A binder at this site faces a mixed chemical problem: helices and neighbouring loops present aliphatic side chains beside acidic ones, and covering the former risks stripping water from the latter. The target was a DUF4127 family protein from Actinomycetes, possibly a single domain of it, and the binder was a nanobody. All structures and binding effects described here were computed, and only experiments could confirm them.

Target sequence: METDPDTVVPRRLSEGLHGATLLTLHCDAGRPGKPFGANVVTRLGEAGLLGHVLWSTSCAPRDVDADVFRDLRDSGLYLVRLELDGIAGDAARLRELVVVVHSLRQLGLLVTYDLDLFDGRLRENLVVLRTIVADGTIPAVFRCGPVAGPLWLQRFRDDLVGAVAGYLELSGQLADAWADVIVGERLLRGLKGVAAHRIALQRLTLRVNLELLDLVGDSLRDHELHGRTPLLAAELIGPRVDCLTDSMLALRNRFLSVNAASLPAGRIRR

Starting nanobody: QVQLVETGGGLVQPGGSLRLSCTASGFTFSTGFMTWYRQAPGKQRELVAVIFLSKGITNYTDSVRGRFTISRDNTKNMVYLQMNSLKPEDTAVYYCNVIREGSWGQGTQVTVSS

Folding the sequences together gives this model.
Amino acid sequence: METDPDTVVPRRLSEGLHGATLLTLHCDAGRPGKPFGANVVTRLGEAGLLGHVLWSTSCAPRDVDADVFRDLRDSGLYLVRLELDGIAGDAARLRELVVVVHSLRQLGLLVTYDLDLFDGRLRENLVVLRTIVADGTIPAVFRCGPVAGPLWLQRFRDDLVGAVAGYLELSGQLADAWADVIVGERLLRGLKGVAAHRIALQRLTLRVNLELLDLVGDSLRDHELHGRTPLLAAELIGPRVDCLTDSMLALRNRFLSVNAASLPAGRIRR
Amino acid sequence: QVQLVETGGGLVQPGGSLRLSCTASGFTFSTGFMTWYRQAPGKQRELVAVIFLSKGITNYTDSVRGRFTISRDNTKNMVYLQMNSLKPEDTAVYYCNVIREGSWGQGTQVTVSS
């Protein structure tokens, strides 16, 4: 008898657009030789939660089938965390990733990922990162994990952490702003100005992505030319990040203001 | 507006078979998923089976696995629950459901008794 592994982790979304604390579940939806997600929908139904919670899952790009994921979306799937193992340096898998991200976006699903920029080869990880964030619907985020390599790479990593910290925090706030839109569209009726807000949020996300990735790329080039990382990062970057953060907050607050009458009071949505 | 109608219930002997049907107005069984639930007197409604409509993928709770089969007929816009090897504990009102708030039908009574 096979058993489906199932990990359920309650998560609390911020009050953002939906004006309430929401509980969501992170679920293990994949089993070798089993239809992706069938176990989760059955388990949610057995627990009396089907139709009452939103859920997220992790999967490899190859697990994504647009028809199946459309059905899972209708069951409450709102967020997919893509596993990026083995993609760095593999052109065929990178092309697959582009197709998968596009498919998930077209379904109205939020896409996240985890990437350690320094796990393996830095330049190939940068290519993966640029690829996944290229359309501006996914904020650029990454970790600067421990370096098992030459001393120059360890020093570059240490200098880079300070330089990118403000942008990474802003990228996290942009991810929350995207979650508010996706969750709001799933739970609320008659949202006003959604299309215009999505376009503005996408443009801002793309600008932040490009500035962050250009900072990383320029820092690497400067290290290759001069043996050190940029000296000006924190002092020049701080005011710029503050400006972009103010733009994000203004966009978010305008959207919330336009939709204030539609927002639910703080409780779990049925 | 979705309205669901369950039919096909009745009285049957232990070990017997029955086929339930679900029809809907305002919903086409082409994408999404559909569930069967049952509720015995004095008990909470419990899941029985699920079908994912885009590719016809099915799953079942353990108490009915191997005995019940959920299926659909795209040409008739219908979903079925074939119930074989029925037991007295299968006695309940059976409901079909799509995930839309407030979309419960009247249900259909299944009674398994000798």

Residues are numbered sequentially along each chain, not by an antibody scheme. All mutations were made in the binder, on the best design so far, called the parent sequence.

## Design 1: F33A

Phe33 in CDR1 lay against the target's Val41, Leu50 and Ser75. It would seem that F33A left predicted affinity about where it was. Ala33 only grazed target Asp71 and Ser75, while binder Ile99 gained contact with Ser75. The ring apparently offered little net benefit. The parent sequence was kept.

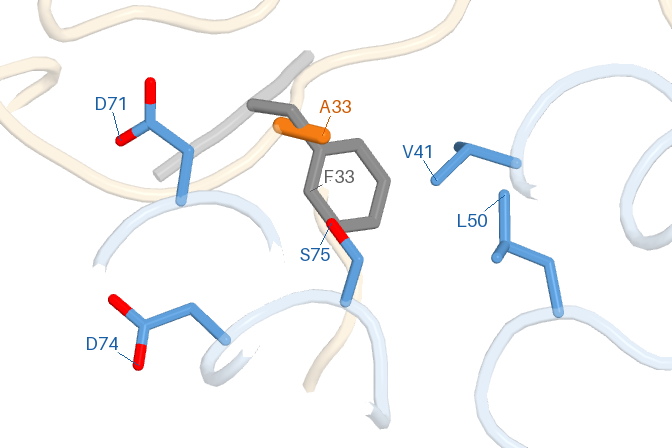
F33A is shown with the old side chain in gray, the new one in orange, and target residues including Val41, Leu50 and Ser75 in blue. Here and below, any dashes link polar atoms that lie close in one sampled model; the description keeps to bonds found in a majority of the models.

## Design 2: F52Y, S54T, N59F

In CDR2, Phe52 sat among the target's Ala38, Val41, Asp71 and Leu72. Ser54 hydrogen-bonded to target Asp67 and Asp71, and Asn59 to target Thr42. Introduced together, the mutations were a large setback for predicted binding. No reliable complex emerged; added bulk may have crowded the interface, but no single mutation could be blamed.

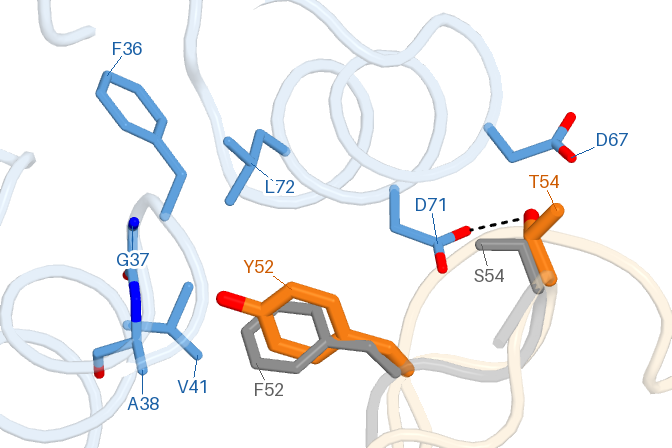
F52Y and S54T are shown near target Ala38, Val41, Asp67 and Asp71.

## Design 3: E101D

Glu101 in CDR3 had no lasting contact with the target. Here E101D kept modelled binding roughly steady, and it was not retained. The shorter acid found no partner either, which probably explained the indifference.

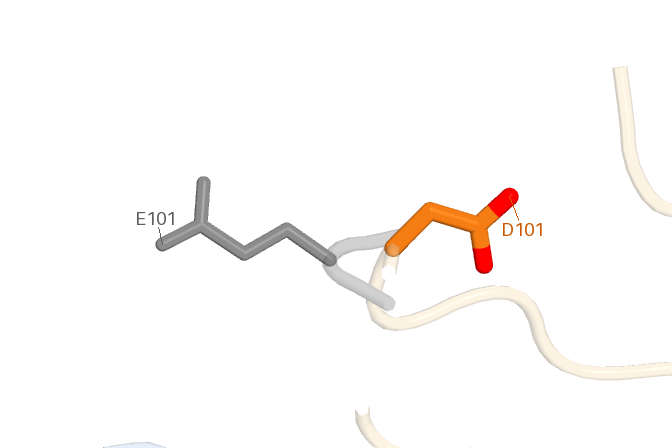
E101D is shown with the old binder laid onto the new pose and no target residue close enough to draw.

## Design 4: T35Q

Thr35 in CDR1 only brushed the target's Leu50. Note that T35Q weakened predicted affinity. Gln35 made fuller contact with Leu50, but pressing a polar amide against a hydrocarbon may have cost more in lost hydration than it returned.

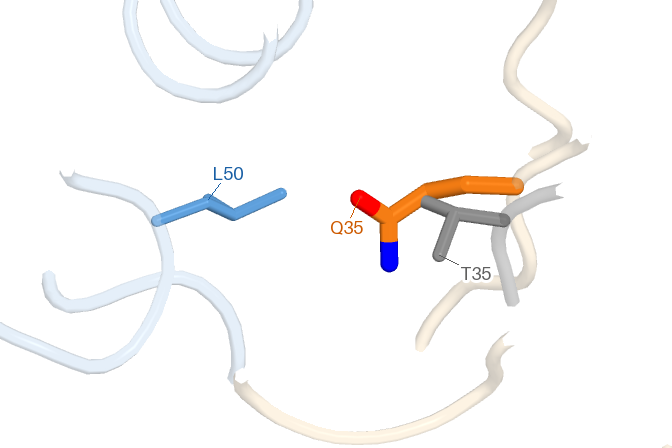
T35Q is shown beside target Leu50.

## Design 5: F33I

This mutation put a branched aliphatic residue in place of the ring that touched target Val41, Leu50 and Ser75. By prediction, F33I left affinity far higher, and the design became the parent sequence.

Ile33 rested on target Val41 and Asp71. Its binder neighbours gained contacts too: Val50 with target Val41, Phe52 with Val68, and Ile99 with Ser75. Isoleucine plausibly let the surfaces settle closer than phenylalanine did, while filling space that alanine left empty.

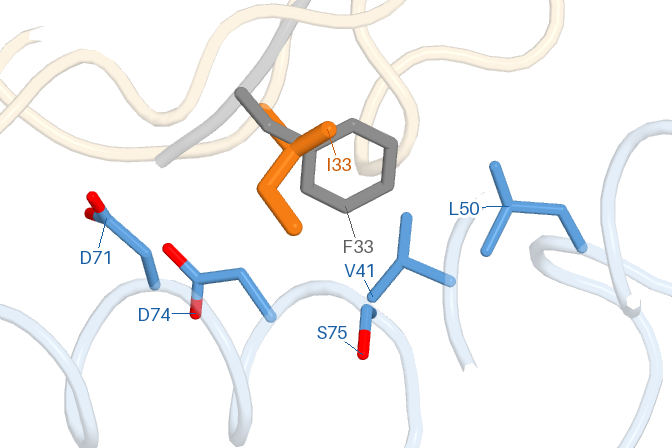
F33I is shown among target Val41, Leu50, Asp71 and Ser75.

## Design 6: G32S, F52G, S54V

The Gly32 backbone in CDR1 hydrogen-bonded to target Asp71, Phe52 covered the patch around target Val41 and Leu72, and Ser54 bonded to target Asp67 and Asp71. In this binder, the combination was a severe setback for computed binding. The nanobody could not be placed with confidence. Losing both the ring and the position 54 hydroxyl was a likely cause, though the effects were not separated.

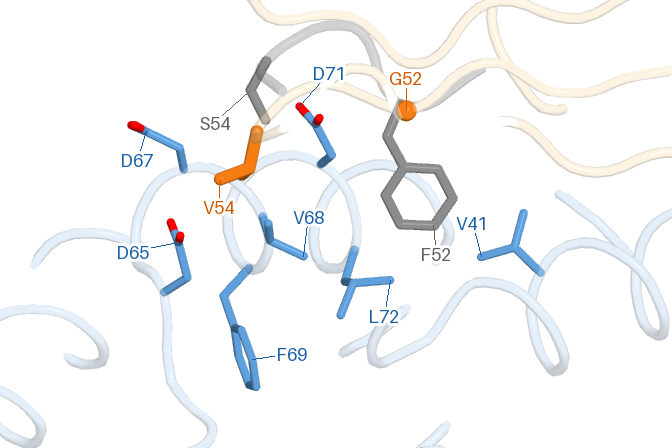
F52G and S54V are laid onto the earlier design's pose, near target Val41, Asp67, Asp71 and Leu72.

## Design 7: I33E

Ile33 contacted the target's Val41 and Asp71. Here I33E sharply lowered predicted binding. Glu33 touched Asp71 but lost Val41. Binder Val50 and Phe52 gave up their recently gained contacts, and Leu53 lost its backbone hydrogen bond to Asp71. A carboxylate beside another acid probably pushed the surfaces apart.

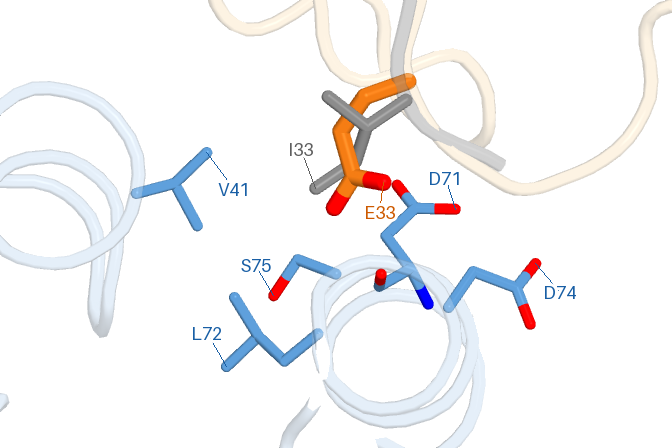
I33E is shown near target Val41, Asp71 and Asp74.

## Design 8: I33F, S54F, I99Y

Ile33 met target Val41 and Asp71, Ser54 bonded to target Asp67 and Asp71, and Ile99 in CDR3 lay on target Leu50 and Ser75. Note that these aromatic replacements greatly weakened expected affinity. No dependable pose was found. The design reversed the favorable F33I, and the other rings may have added crowding.

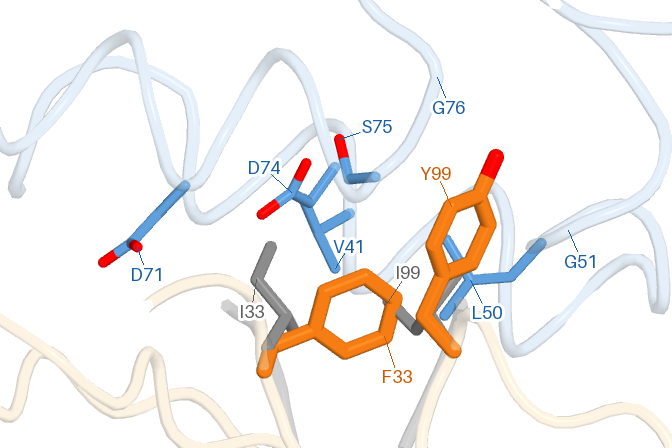
I99Y and I33F are shown with target Val41, Leu50, Asp71 and Ser75.

## Design 9: T35K, N59F, R100S

Thr35 skimmed target Leu50, and Asn59 hydrogen-bonded to target Thr42 and the Ala38 backbone. Arg100 in CDR3 formed a salt bridge with target Asp74, close to the like-charged Arg73. It would seem that these mutations left predicted affinity far lower. Without a trustworthy complex, the loss of those polar partnerships remained only a possible explanation.

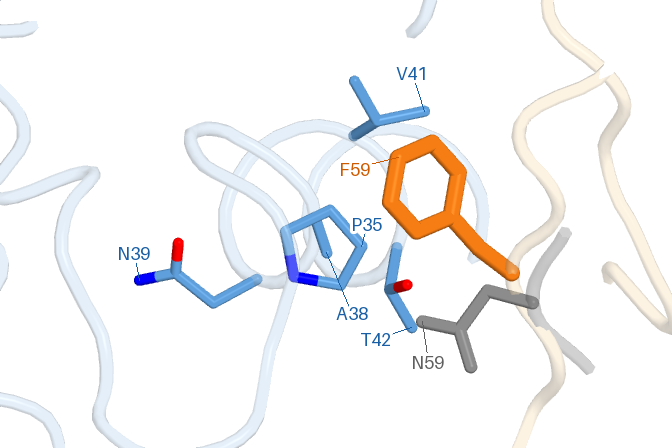
N59F is shown near target Ala38, Asn39 and Thr42.

## Design 10: G32K, N59Q, I99H

Gly32 bonded through its backbone to target Asp71, Asn59 bonded to target Ala38 and Thr42, and Ile99 touched target Leu50 and Ser75. Introduced into the parent sequence, the mutations were a major setback for modelled binding. The binding geometry was uncertain, so contacts could not explain the result.

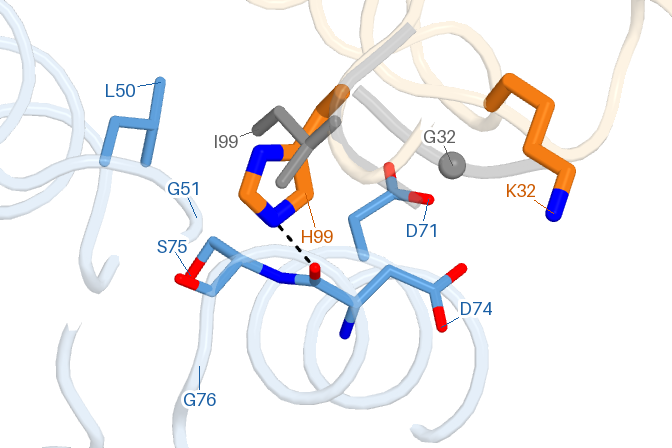
I99H and G32K are shown with target Leu50, Asp71 and Ser75.

## Design 11: N59I

Asn59 lay against target Thr42, hydrogen-bonding to it and to the Ala38 backbone. Here N59I lowered predicted binding. Ile59 touched Ala38 but made neither bond, and framework Thr61 lost contact with target Glu46. A new bond from binder Tyr37 to the target's Gly45 backbone apparently did not compensate for the missing amide.

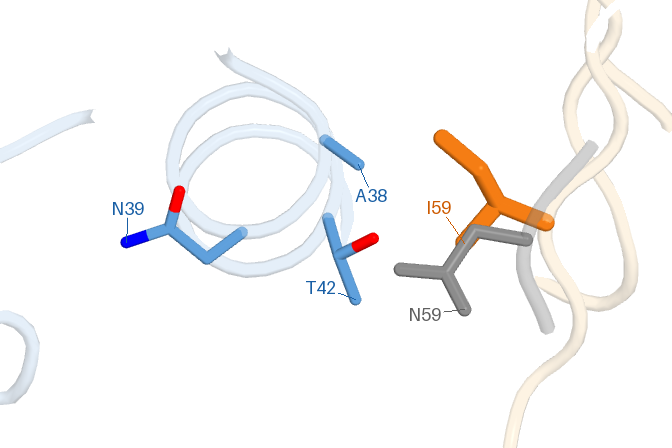
N59I is shown beside target Ala38, Asn39 and Thr42.

## Design 12: G32R, T35M, S54H

Gly32 and Ser54 both hydrogen-bonded to target Asp71, Ser54 also engaged target Asp67, and Thr35 just reached target Leu50. Note that this set weakened computed affinity greatly. Met35 rested on Leu50 and His54 bonded to Asp67, but Arg32 had no stable partner. Binder positions 32, 53 and 54 all lost their bonds to Asp71, which probably outweighed any added packing.

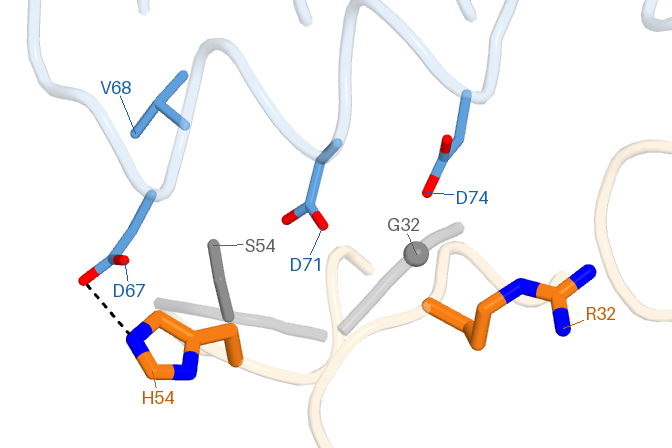
S54H and G32R are shown near target Asp67, Asp71 and Asp74.

## Design 13: T31I, I33Q, T35I

Within CDR1, Thr31 touched target Arg70, Ile33 met target Val41 and Asp71, and Thr35 grazed target Leu50. The mutations appeared to leave predicted affinity much lower. The new isoleucines kept much the same contacts, whereas Gln33 exchanged its packing for a bond to the Asp71 backbone. As with I33E, binder Val50 lost target Val41 and Phe52 lost Val68, suggesting, without proving, that polarity at position 33 was responsible.

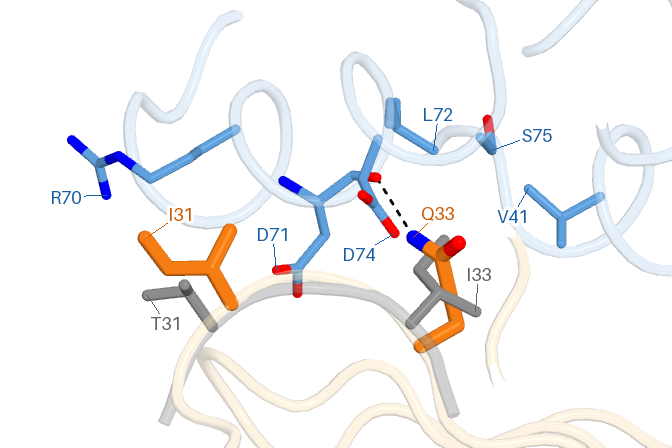
I33Q and T31I are shown with target Val41, Arg70 and Asp71.

## Design 14: T31S

Thr31 leaned on the target's Arg70. Introduced alone, T31S was an essentially neutral change for predicted binding, and the parent sequence stayed. Ser31 kept that contact and added a hydrogen bond to target Asp74, perhaps worth little more than the bonds to water it replaced.

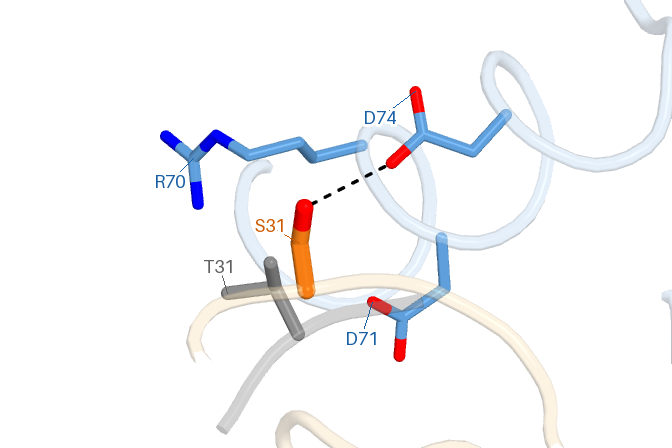
T31S is shown beside target Arg70, Asp71 and Asp74.

## Design 15: T31S, I99V, R100K

Thr31 touched target Arg70, Ile99 lay on target Leu50 and Ser75, and Arg100 paired with target Asp74 near Arg73. Here the mutations raised predicted binding, and all were carried into a new parent sequence.

Ser31 again bonded to Asp74, and Val99 retained the contacts of isoleucine. Lys100 preserved the salt bridge without the close approach to Arg73, so reduced repulsion was a plausible reason. Because T31S alone had been neutral, the gain probably involved the CDR3 mutations, but neither was tested separately.

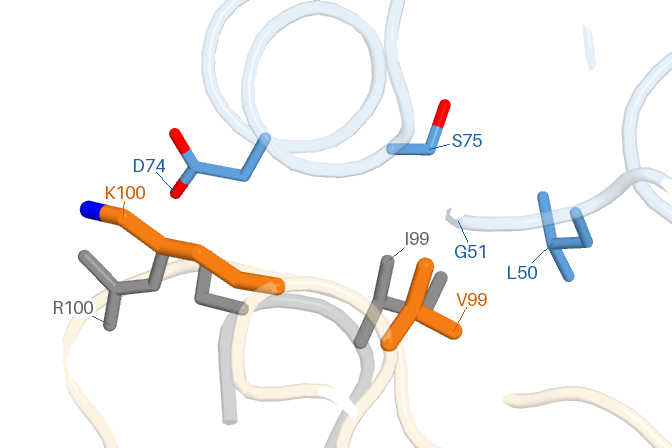
I99V and R100K are shown with target Leu50, Asp74 and Ser75.

## Design 16: S54H

Ser54 bonded to the target's Asp67 backbone and held target Asp71 through both its own backbone and its hydroxyl. Note that S54H weakened predicted affinity, so it was dropped. His54 touched and hydrogen-bonded to Asp67 but lost Asp71. The imidazole was probably too large to reproduce serine's geometry.

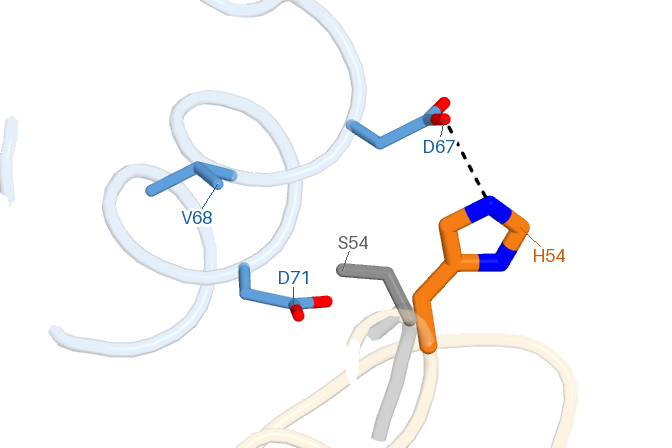
S54H is shown near target Asp67, Val68 and Asp71.

## What the predictions favored

Design 15 was the best overall. It carried T31S, F33I, I99V and R100K, had a confidently modelled interface, and was predicted to bind far better than the starting nanobody.

Final sequence: QVQLVETGGGLVQPGGSLRLSCTASGFTFSSGIMTWYRQAPGKQRELVAVIFLSKGITNYTDSVRGRFTISRDNTKNMVYLQMNSLKPEDTAVYYCNVVKEGSWGQGTQVTVSS

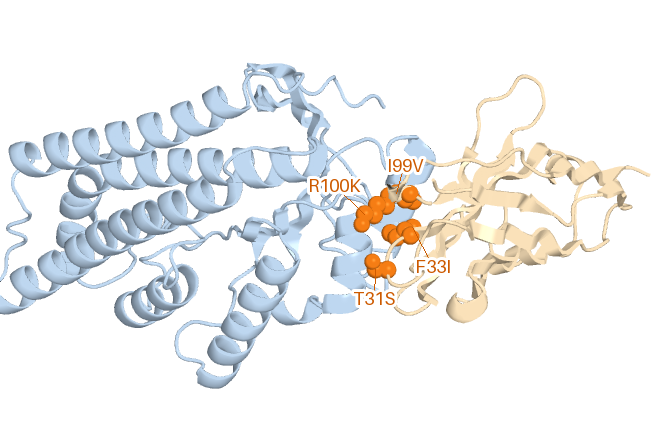
The final complex is shown with the target in pale blue, the binder in pale orange, and side chains that differ from the start as orange spheres.

The predictions favored a closely fitted hydrophobic centre over target Val41, formed by binder Ile33, Val50 and Phe52. The evidence was clearest at position 33, where isoleucine surpassed both larger and smaller residues; Phe52 was changed only in combinations.

Around that centre, they favored compact hydrogen-bonding partners: Ser54 and the Gly32 backbone for target Asp71, and Asn59 for target Ala38, Asn39 and Thr42. The best model also placed a small aliphatic residue at position 99 against target Leu50, and paired binder Lys55 and Lys100 with target Asp65 and Asp74.

They disfavored an acid at binder position 33, glutamine at 35, a bulky residue at 54 and a hydrophobic one at 59. Extra contact was not expected to help when it came at the expense of the existing hydrogen bonds.